The target, a YlxR family protein from Eubacteriales: MIYLEMTKNKTFERKCVACRSFHNKYEMLRLAKTEEGVFIDKDQKIQGRGSYVCNNEECINHAIEKNLFKKSLKCNIDNETLEELRNVKKE

The starting antibody Fv: VH: QVQLQQSGPRLVRPSQTLSLTCAISGDSISEFANYWSWIRQSPSRGLEWLGRTYSVSGWHNDYAVSVKSRITVNPDTSRNQFTLQLNSVTPEDTALYYCAREDKSKGGFGIWGQGTLVTVSS VL: QSALTQPASVSGSPGQSITISCTGTSSDLEDSDDVSWYQQHPDKAPKVLLYEVSERASGVSSRFSGSKSGNTASLTISGLQAEDQADYHCSSVTRNNEYVFGGGTKLTVL

Predicted starting complex, target first:
């Protein structure tokens, strides 16, 4: 066991900005940088630079508290967007 | 001021379990920002990462594929320490064993224990 | 059988610059931002020099710099000094969340 470790590829895997471990991107939340600012990309379809965080309270809070999205996206993130991220429905 | 102090037997017989302890001072093992790893070094294999333990909504582990069937890394929050258990050892497991702290924000090992040379022989 | 390849040895004279290479696969190195470099003197634990390809750890001299191009990361030591004589290890993180290390490079200062 198992072929799955050997078939991982970067199309489906992203590194969490908080824990720095690779996970399936569909288990994660994405913030996307656009000309109008940074938005939570709920469908993961917004074009442009993105940053991913595991969909759990500890990773989300750590990323916000340490400004890790600012480092990853190389721009400031509105507090309203960060607060919205804290309130995203979690599995 | 963060320090990792290692302890454990220096001689282990083949087929037995190698067990080492890493005591943490100046930091908490439960700190989200850190991974707690075991790394070993031998002349023939160089540095080898073995595995880690960490807290994210409970305790988790990642293990190197090469030892995954034999390794356990356990946290002990009450003693602020973590342990390595490596089962069914052979002379090829003879190495200098280190524990190390990985900072999640940086992705490398900034704090290392002093090292424990473990010899596996009859 | 190191996942990352380093030259076994490198030498230089005081004042010179030297570069140590660390080569891997696309999955182990080219695609990884988590390349780190360690200095190890005899009978001592490794000491981190660089995180994230090029970011110096606290207290590390600016004589140490790092870069990555394609499948190769490089550690450059400028103004070589006698105390730089040590073993140097590169490391990266795989997509399986494993650390891999190079075989190490012994630097001799002549």
């Amino acid at each position: 066991m198992i072929y799955l470790e050997m078939t991982k590829n970067k199309t489906f895997e992203r590194k969490c900005v908080a824990c720095r471990s690779f996970h399936n991107k569909y288990e994660m939340l994405r913030l996307a940088k656009t000309e109008e600012g940074v938005f939570i990309d709920k469908d993961q379809k917004i074009q442009g630079r993105g940053s991913y965080v595991c969909n759990n309270e500890e990773c989300i809070n750590h990323a916000i508290e340490k400004n890790l999205f600012k480092k990853s996206l190389k721009c400031n993130i509105d507090n309203e967007t960060l607060e919205e991220l804290r309130n995203v429905k979690k599995e | 001021q963060v320090q990792l102090q290692q302890s454990g037997p220096r001689l282990v017989r083949p087929s037995q379990t190698l067990s080492l302890t890493c005591a943490i001072s100046g930091d908490s093992i439960s700190e989200f920002a850190n991974y707690w790893s075991w790394i070993r070094q031998s002349p023939s294999r160089g540095l080898e990462w073995l595995g880690r333990t960490y807290s994210v909504s409970g305790w988790h582990n990642d293990y190197a594929v090469s030892v995954k069937s034999r390794i356990t890394v356990n946290p002990d929050t009450s003693r602020n320490q973590f342990t390595l258990q490596l089962n069914s050892v052979t002379p090829e497991d003879t190495a200098l064993y280190y524990c190390a702290r990985e900072d999640k924000s940086k992705g490398g090992f900034g704090i290392w224990g002093q090292g424990t040379l473990v010899t596996v022989s009859s | 059988q190191s996942a990352l390849t380093q030259p076994a040895s490198v030498s230089g004279s005081p004042g010179q610059s030297i570069t140590i290479s660390c080569t891997g696969t696309s999955s182990d190195l080219e695609d990884s931002d988590d390349v780190s470099w360690y200095q190890q003197h005899p009978d001592k634990a490794p000491k981190v020099l660089l995180y994230e390809v090029s970011e110096r750890a606290s207290g590390v001299s600016s004589r140490f710099s790092g870069s990555k191009s394609g499948n190769t990361a490089s550690l450059t030591i400028s103004g070589l000094q006698a105390e730089d004589q040590a073993d140097y290890h590169c490391s990266s993180v795989t997509r399986n969340n494993e650390y891999v290390f190079g075989g190490g490079t012994k630097l001799t200062v002549l």

The site combined target strand residues, including Lys15 and Arg20 to Phe22, with the loop residues Ala18 and Cys19 and a helical surface bearing Glu58, Cys59 and His62. At the start, the heavy chain met the helix, loop and adjoining strand, while the light chain lay mainly against the strands. Numbering is sequential along each chain. All structures and all gains, losses and ties described here were computed, not measured.

Heavy-chain Lys104→Arg, in CDR-H3, left predicted affinity about the same. Lysine had rested against target Cys19 and hydrogen-bonded through its backbone to target Arg20. Arginine gave up the packing but kept the bond, which needs no particular side chain. The starting design remained the running best.

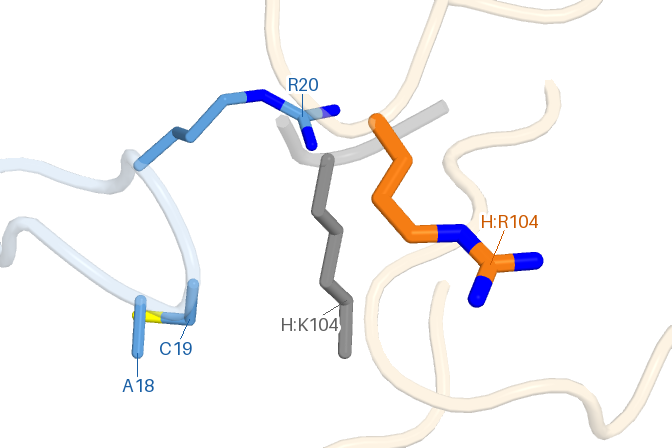
Heavy-chain Lys104→Arg near target Ala18, Cys19 and Arg20, with the old side chain gray, the new one orange and target residues blue. Throughout, dashed lines are the polar contacts of just the one model drawn; the description keeps to bonds found in a majority of the models.

With heavy-chain Ser57→Arg + light-chain Asn97→Gln, predicted affinity fell sharply. The CDR-H2 serine had hydrogen-bonded to target Glu58 through both backbone and side chain. The CDR-L3 asparagine had lain against target Ser21 and Phe22, bonding to the latter's backbone. Longer side chains may have spoiled these close fits, but the variant could not be placed reliably on the target.

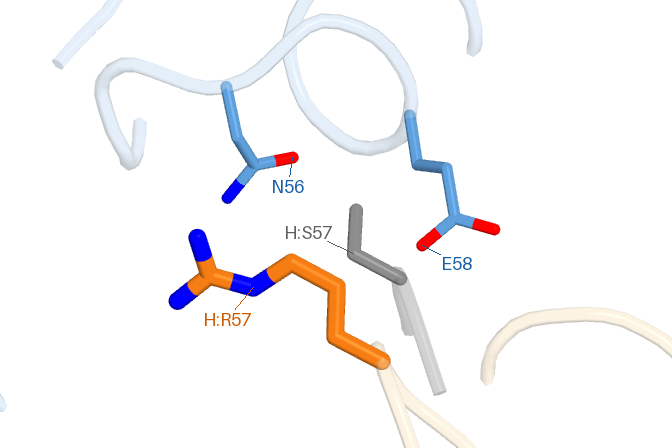
Heavy-chain Ser57→Arg beside target Asn56 and Glu58.

Heavy-chain Tyr35→Phe + Gly107→Lys gave higher predicted affinity and became the running best. Removing the CDR-H1 hydroxyl cost hydrogen bonds to target Ser21 and the Cys19 backbone, leaving only glancing contact. In CDR-H3, where glycine had scarcely reached target Arg20, lysine packed against it and bonded to its backbone. Elsewhere, heavy-chain Phe32 gained contact with target Cys19, and heavy-chain Ser57 lost its side-chain bond to target Glu58. Neither mutation could be credited alone.

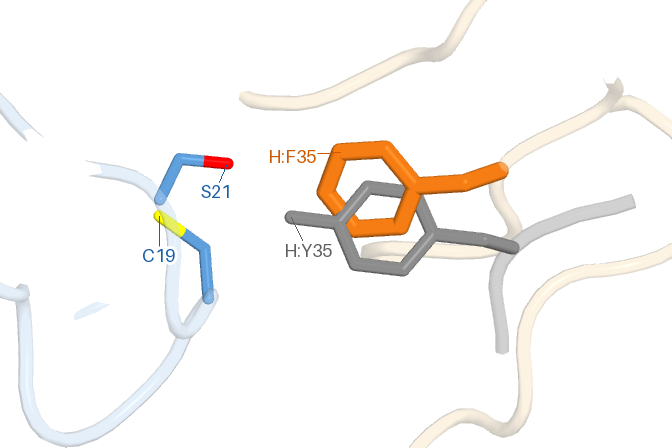
Heavy-chain Tyr35→Phe with target Cys19 and Ser21.

Predicted affinity was much lower for heavy-chain Phe32→Asn + Lys107→His. The CDR-H1 phenylalanine had spanned target Ala18, Cys19, Glu58, Cys59 and His62, a surface that a small polar amide would probably cover poorly. The lysine's contacts with target Arg20 were also at stake, and no dependable structure emerged to show what survived.

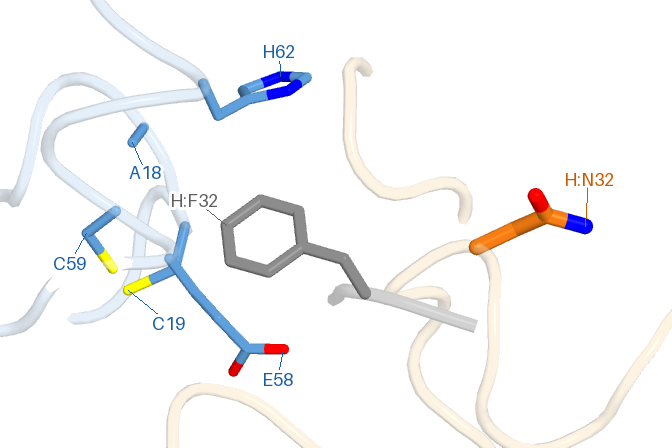
Heavy-chain Phe32→Asn, overlaid on the earlier design's pose, with target Ala18, Cys19, Glu58, Cys59 and His62.

Heavy-chain Lys106→Glu + light-chain Asn97→Trp brought a large fall in predicted affinity. The CDR-H3 lysine had sat near target Lys71, so reversing its charge could in principle have eased repulsion. Tryptophan, however, put a bulky ring where a compact amide had bonded to the target Phe22 backbone. Crowding was plausible, though the binding geometry was too uncertain to confirm it.

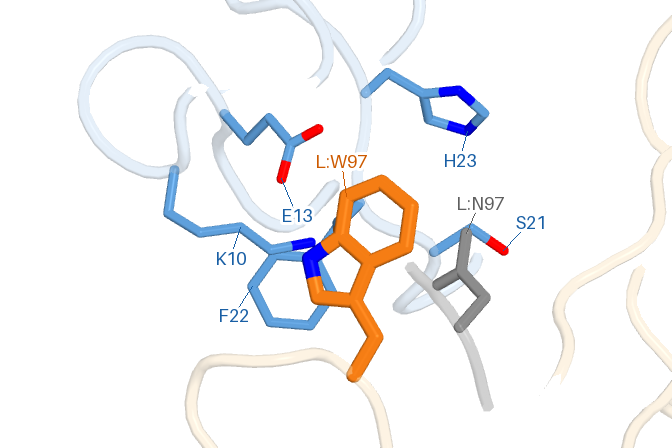
Light-chain Asn97→Trp among target Lys10, Glu13, Ser21, Phe22 and His23.

For heavy-chain Phe35→Tyr + Ser57→Arg, predicted affinity was far lower. Serine had fitted against target Asn56 while its backbone bonded to target Glu58; the new contacts could not be assigned with confidence. Because the starting design had accommodated the tyrosine, suspicion fell mainly on the long arginine.

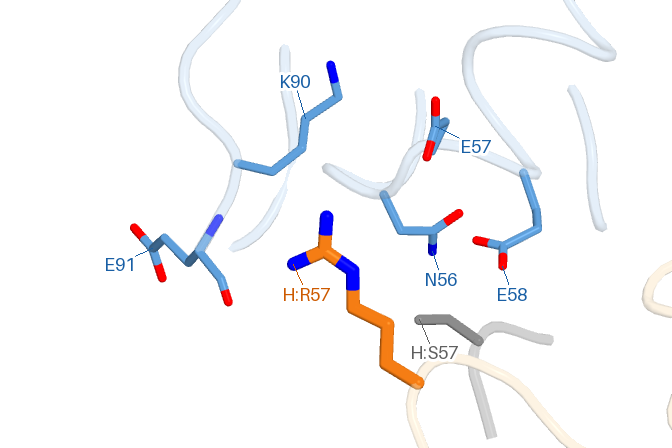
Heavy-chain Ser57→Arg with target Asn56, Glu57, Glu58, Lys90 and Glu91.

After heavy-chain Lys107→Gly + light-chain Glu55→Lys, predicted affinity rose. The return to glycine surrendered the contacts with target Arg20, and neither residue at light-chain position 55, in CDR-L2, touched the target steadily. The contacts therefore did not explain the gain. This variant became the running best, retaining heavy-chain Phe35.

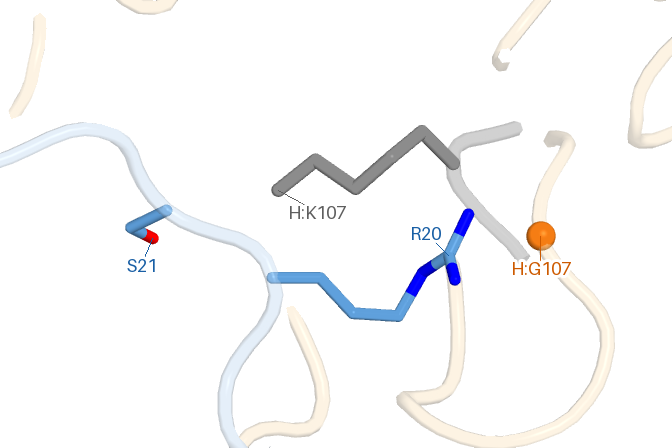
Heavy-chain Lys107→Gly near target Arg20 and Ser21.

The single mutation heavy-chain Ser105→Asp raised predicted affinity. In the running best, this CDR-H3 serine had lacked a stable partner. Aspartate formed a hydrogen bond to target His62 and a salt bridge with target Lys66, suggesting that a carboxylate complemented this basic part of the helix. The mutation was carried forward.

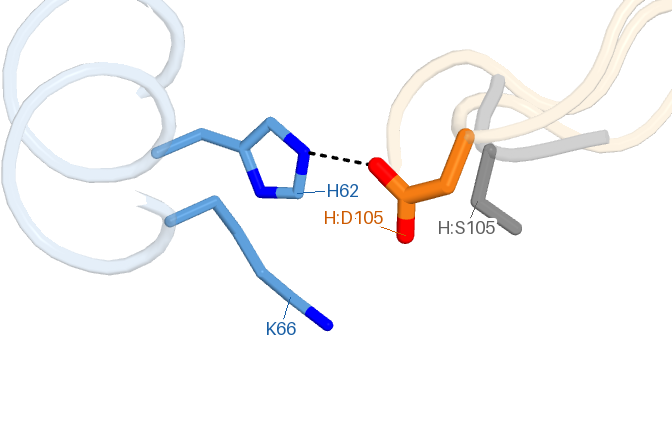
Heavy-chain Ser105→Asp with target His62 and Lys66.

Predicted affinity fell steeply with heavy-chain Ser57→Tyr + light-chain Asn97→Ser. Tyrosine may have been too large for the space beside target Asn56 and Glu58, and serine too short to reach the target Phe22 backbone as asparagine had. Without a trustworthy model of the complex, either explanation remained possible.

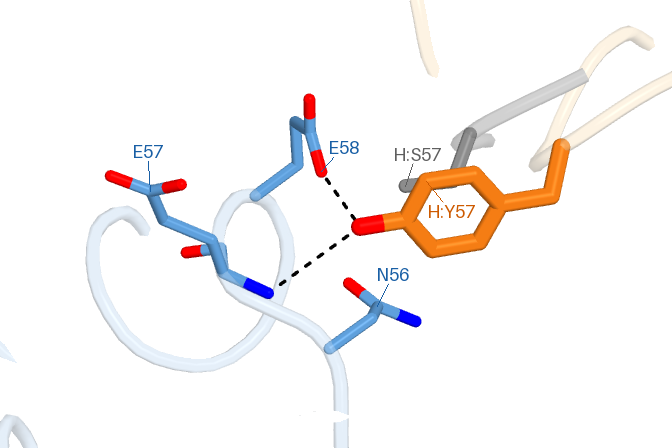
Heavy-chain Ser57→Tyr beside target Asn56, Glu57 and Glu58.

Heavy-chain Lys104→Arg + light-chain Asn96→Ser made little difference to predicted affinity. The lysine by now leaned on target His62, and arginine, similarly long and cationic, did likewise. Light-chain position 96, in CDR-L3, had no persistent target contact before or after. The running best stood.

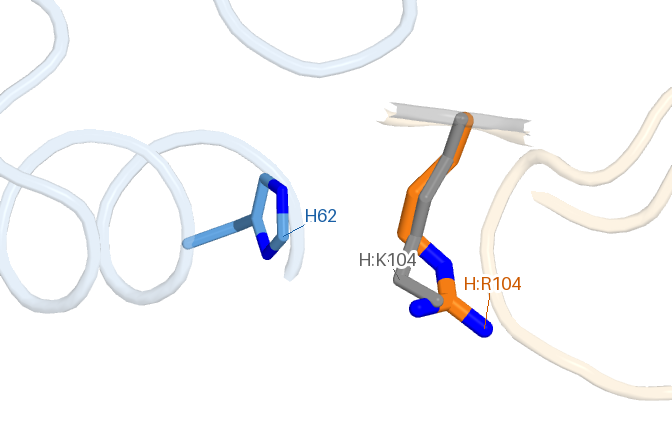
Heavy-chain Lys104→Arg next to target His62.

The variant heavy-chain Phe32→Leu + light-chain Asn97→Tyr had much lower predicted affinity. Leucine preserved hydrophobicity but lacked the flat ring that had bridged the target's loop and helix, while tyrosine replaced the amide bonded to target Phe22. Either change of shape could have been responsible, and the modelled arrangement was too doubtful to distinguish them.

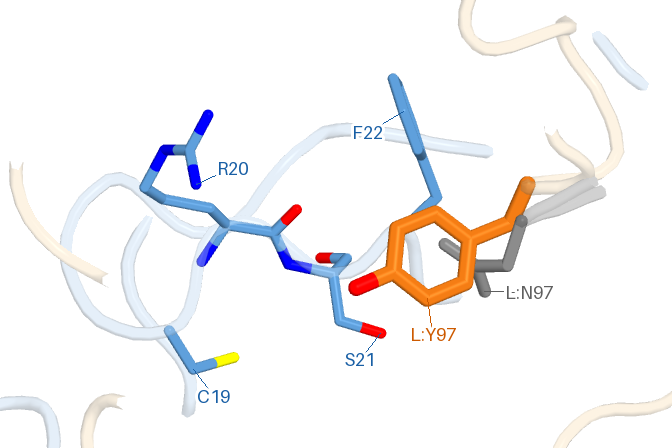
Light-chain Asn97→Tyr, superimposed on the earlier design's pose, with target Cys19, Arg20, Ser21 and Phe22.

Heavy-chain Tyr54→Lys, in CDR-H2, lowered predicted affinity. Both side chains hydrogen-bonded to target Ser21, but the surroundings shifted. Heavy-chain Phe32 and Lys104 lost their packing on target Cys19 and His62, respectively, and heavy-chain Ser57 lost its side-chain bond to target Glu58. New contacts, from heavy-chain Phe35 to target Cys19 and light-chain Asn97 to target Ser21, apparently did not compensate. The rigid ring may have helped to seat the neighbouring loops.

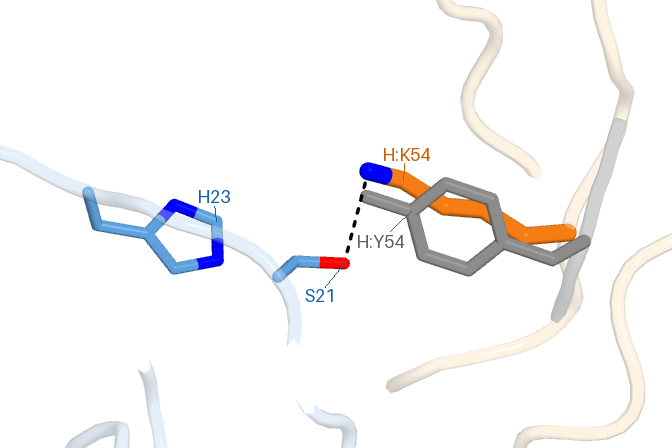
Heavy-chain Tyr54→Lys with target Ser21 and His23.

With heavy-chain Lys104→Ser + light-chain Arg95→Leu, predicted affinity fell. Serine only grazed target Ala18, Arg20 and His62, where lysine had packed against the histidine. In CDR-L3, leucine kept arginine's contacts with target Glu13 and Phe22, added target Lys8, Asn9 and Lys10, and removed a positive charge near target Arg14. These apparent benefits may have been outweighed by the lost packing on the helix, although neither mutation was tested alone.

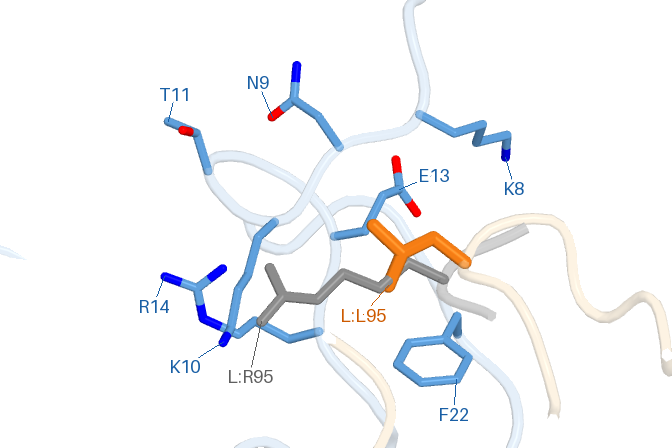
Light-chain Arg95→Leu amid target Lys8 to Thr11, Glu13, Arg14 and Phe22.

Heavy-chain Arg52→His + light-chain Asn97→His left predicted affinity far below that of the running best. The shorter CDR-H2 side chain lost arginine's hydrogen bond to target Ser21. Light-chain His97 lay against target Ser21 and Phe22 but lacked asparagine's bond to the backbone, and heavy-chain Phe32 lost touch with target Ala18. Packing seemed a poor substitute for the missing hydrogen bonds.

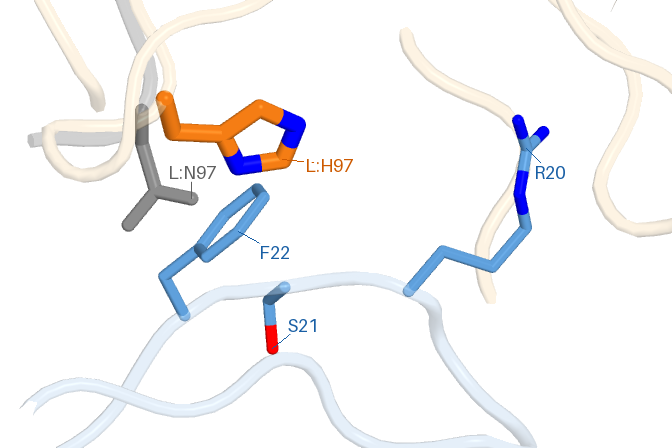
Light-chain Asn97→His beside target Arg20, Ser21 and Phe22.

Predicted affinity held roughly steady with light-chain Asp34→Ile + Asn96→Ile. In CDR-L1, salt bridges to target Lys15 and Arg20 gave way to packing against target Lys15 and Phe22, while light-chain position 96 still had no steady partner. Heavy-chain Asp105 gained a backbone hydrogen bond to target Arg20. The new contacts may have offset the lost ion pairs, but the variant was not adopted.

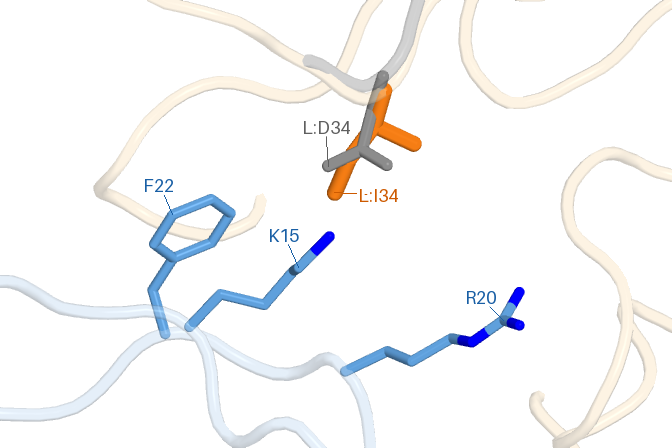
Light-chain Asp34→Ile with target Lys15, Arg20 and Phe22.

The best design overall carried heavy-chain Tyr35→Phe + heavy-chain Ser105→Asp + light-chain Glu55→Lys. Its predicted affinity was far higher than that of the start, and its interface was modelled with confidence.

Its sequence was: VH: QVQLQQSGPRLVRPSQTLSLTCAISGDSISEFANFWSWIRQSPSRGLEWLGRTYSVSGWHNDYAVSVKSRITVNPDTSRNQFTLQLNSVTPEDTALYYCAREDKDKGGFGIWGQGTLVTVSS VL: QSALTQPASVSGSPGQSITISCTGTSSDLEDSDDVSWYQQHPDKAPKVLLYEVSKRASGVSSRFSGSKSGNTASLTISGLQAEDQADYHCSSVTRNNEYVFGGGTKLTVL

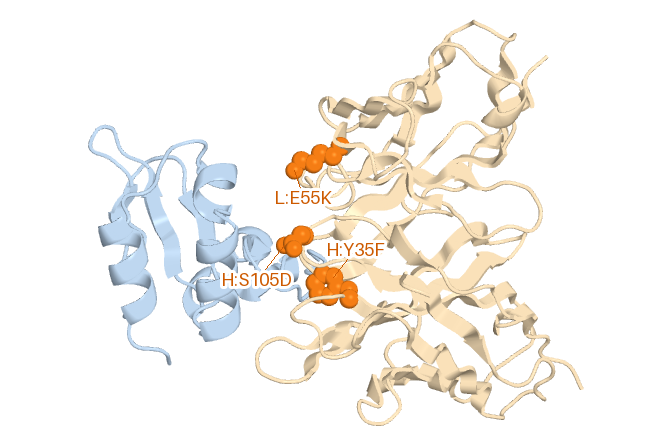
The whole final complex, with the target pale blue, the binder pale orange and the side chains that differ from the start as orange spheres.

On the target's helix and adjoining loops, the predictions favored an aromatic ring at heavy-chain 32, a small hydrogen-bonding serine at heavy-chain 57, a long lysine or arginine at heavy-chain 104, and aspartate at heavy-chain 105 facing target His62 and Lys66. That aspartate was the only gain traced to a single mutation. Along the strands, they favored heavy-chain Arg52 and Tyr54 as partners for target Ser21, and the compact amide of light-chain Asn97 at the target Phe22 backbone. Heavy-chain Glu102 and light-chain Asp34 paired with target Arg20, although the light-chain position also tolerated isoleucine. Heavy-chain Phe35 and light-chain Lys55 accompanied gains without a clear structural reason.

The predictions argued against lysine at heavy-chain 54, bulk at heavy-chain 57, and replacing heavy-chain Phe32, heavy-chain Arg52 or light-chain Asn97. Only the first of these cautions rested on an isolated mutation; the others were inferred from paired changes.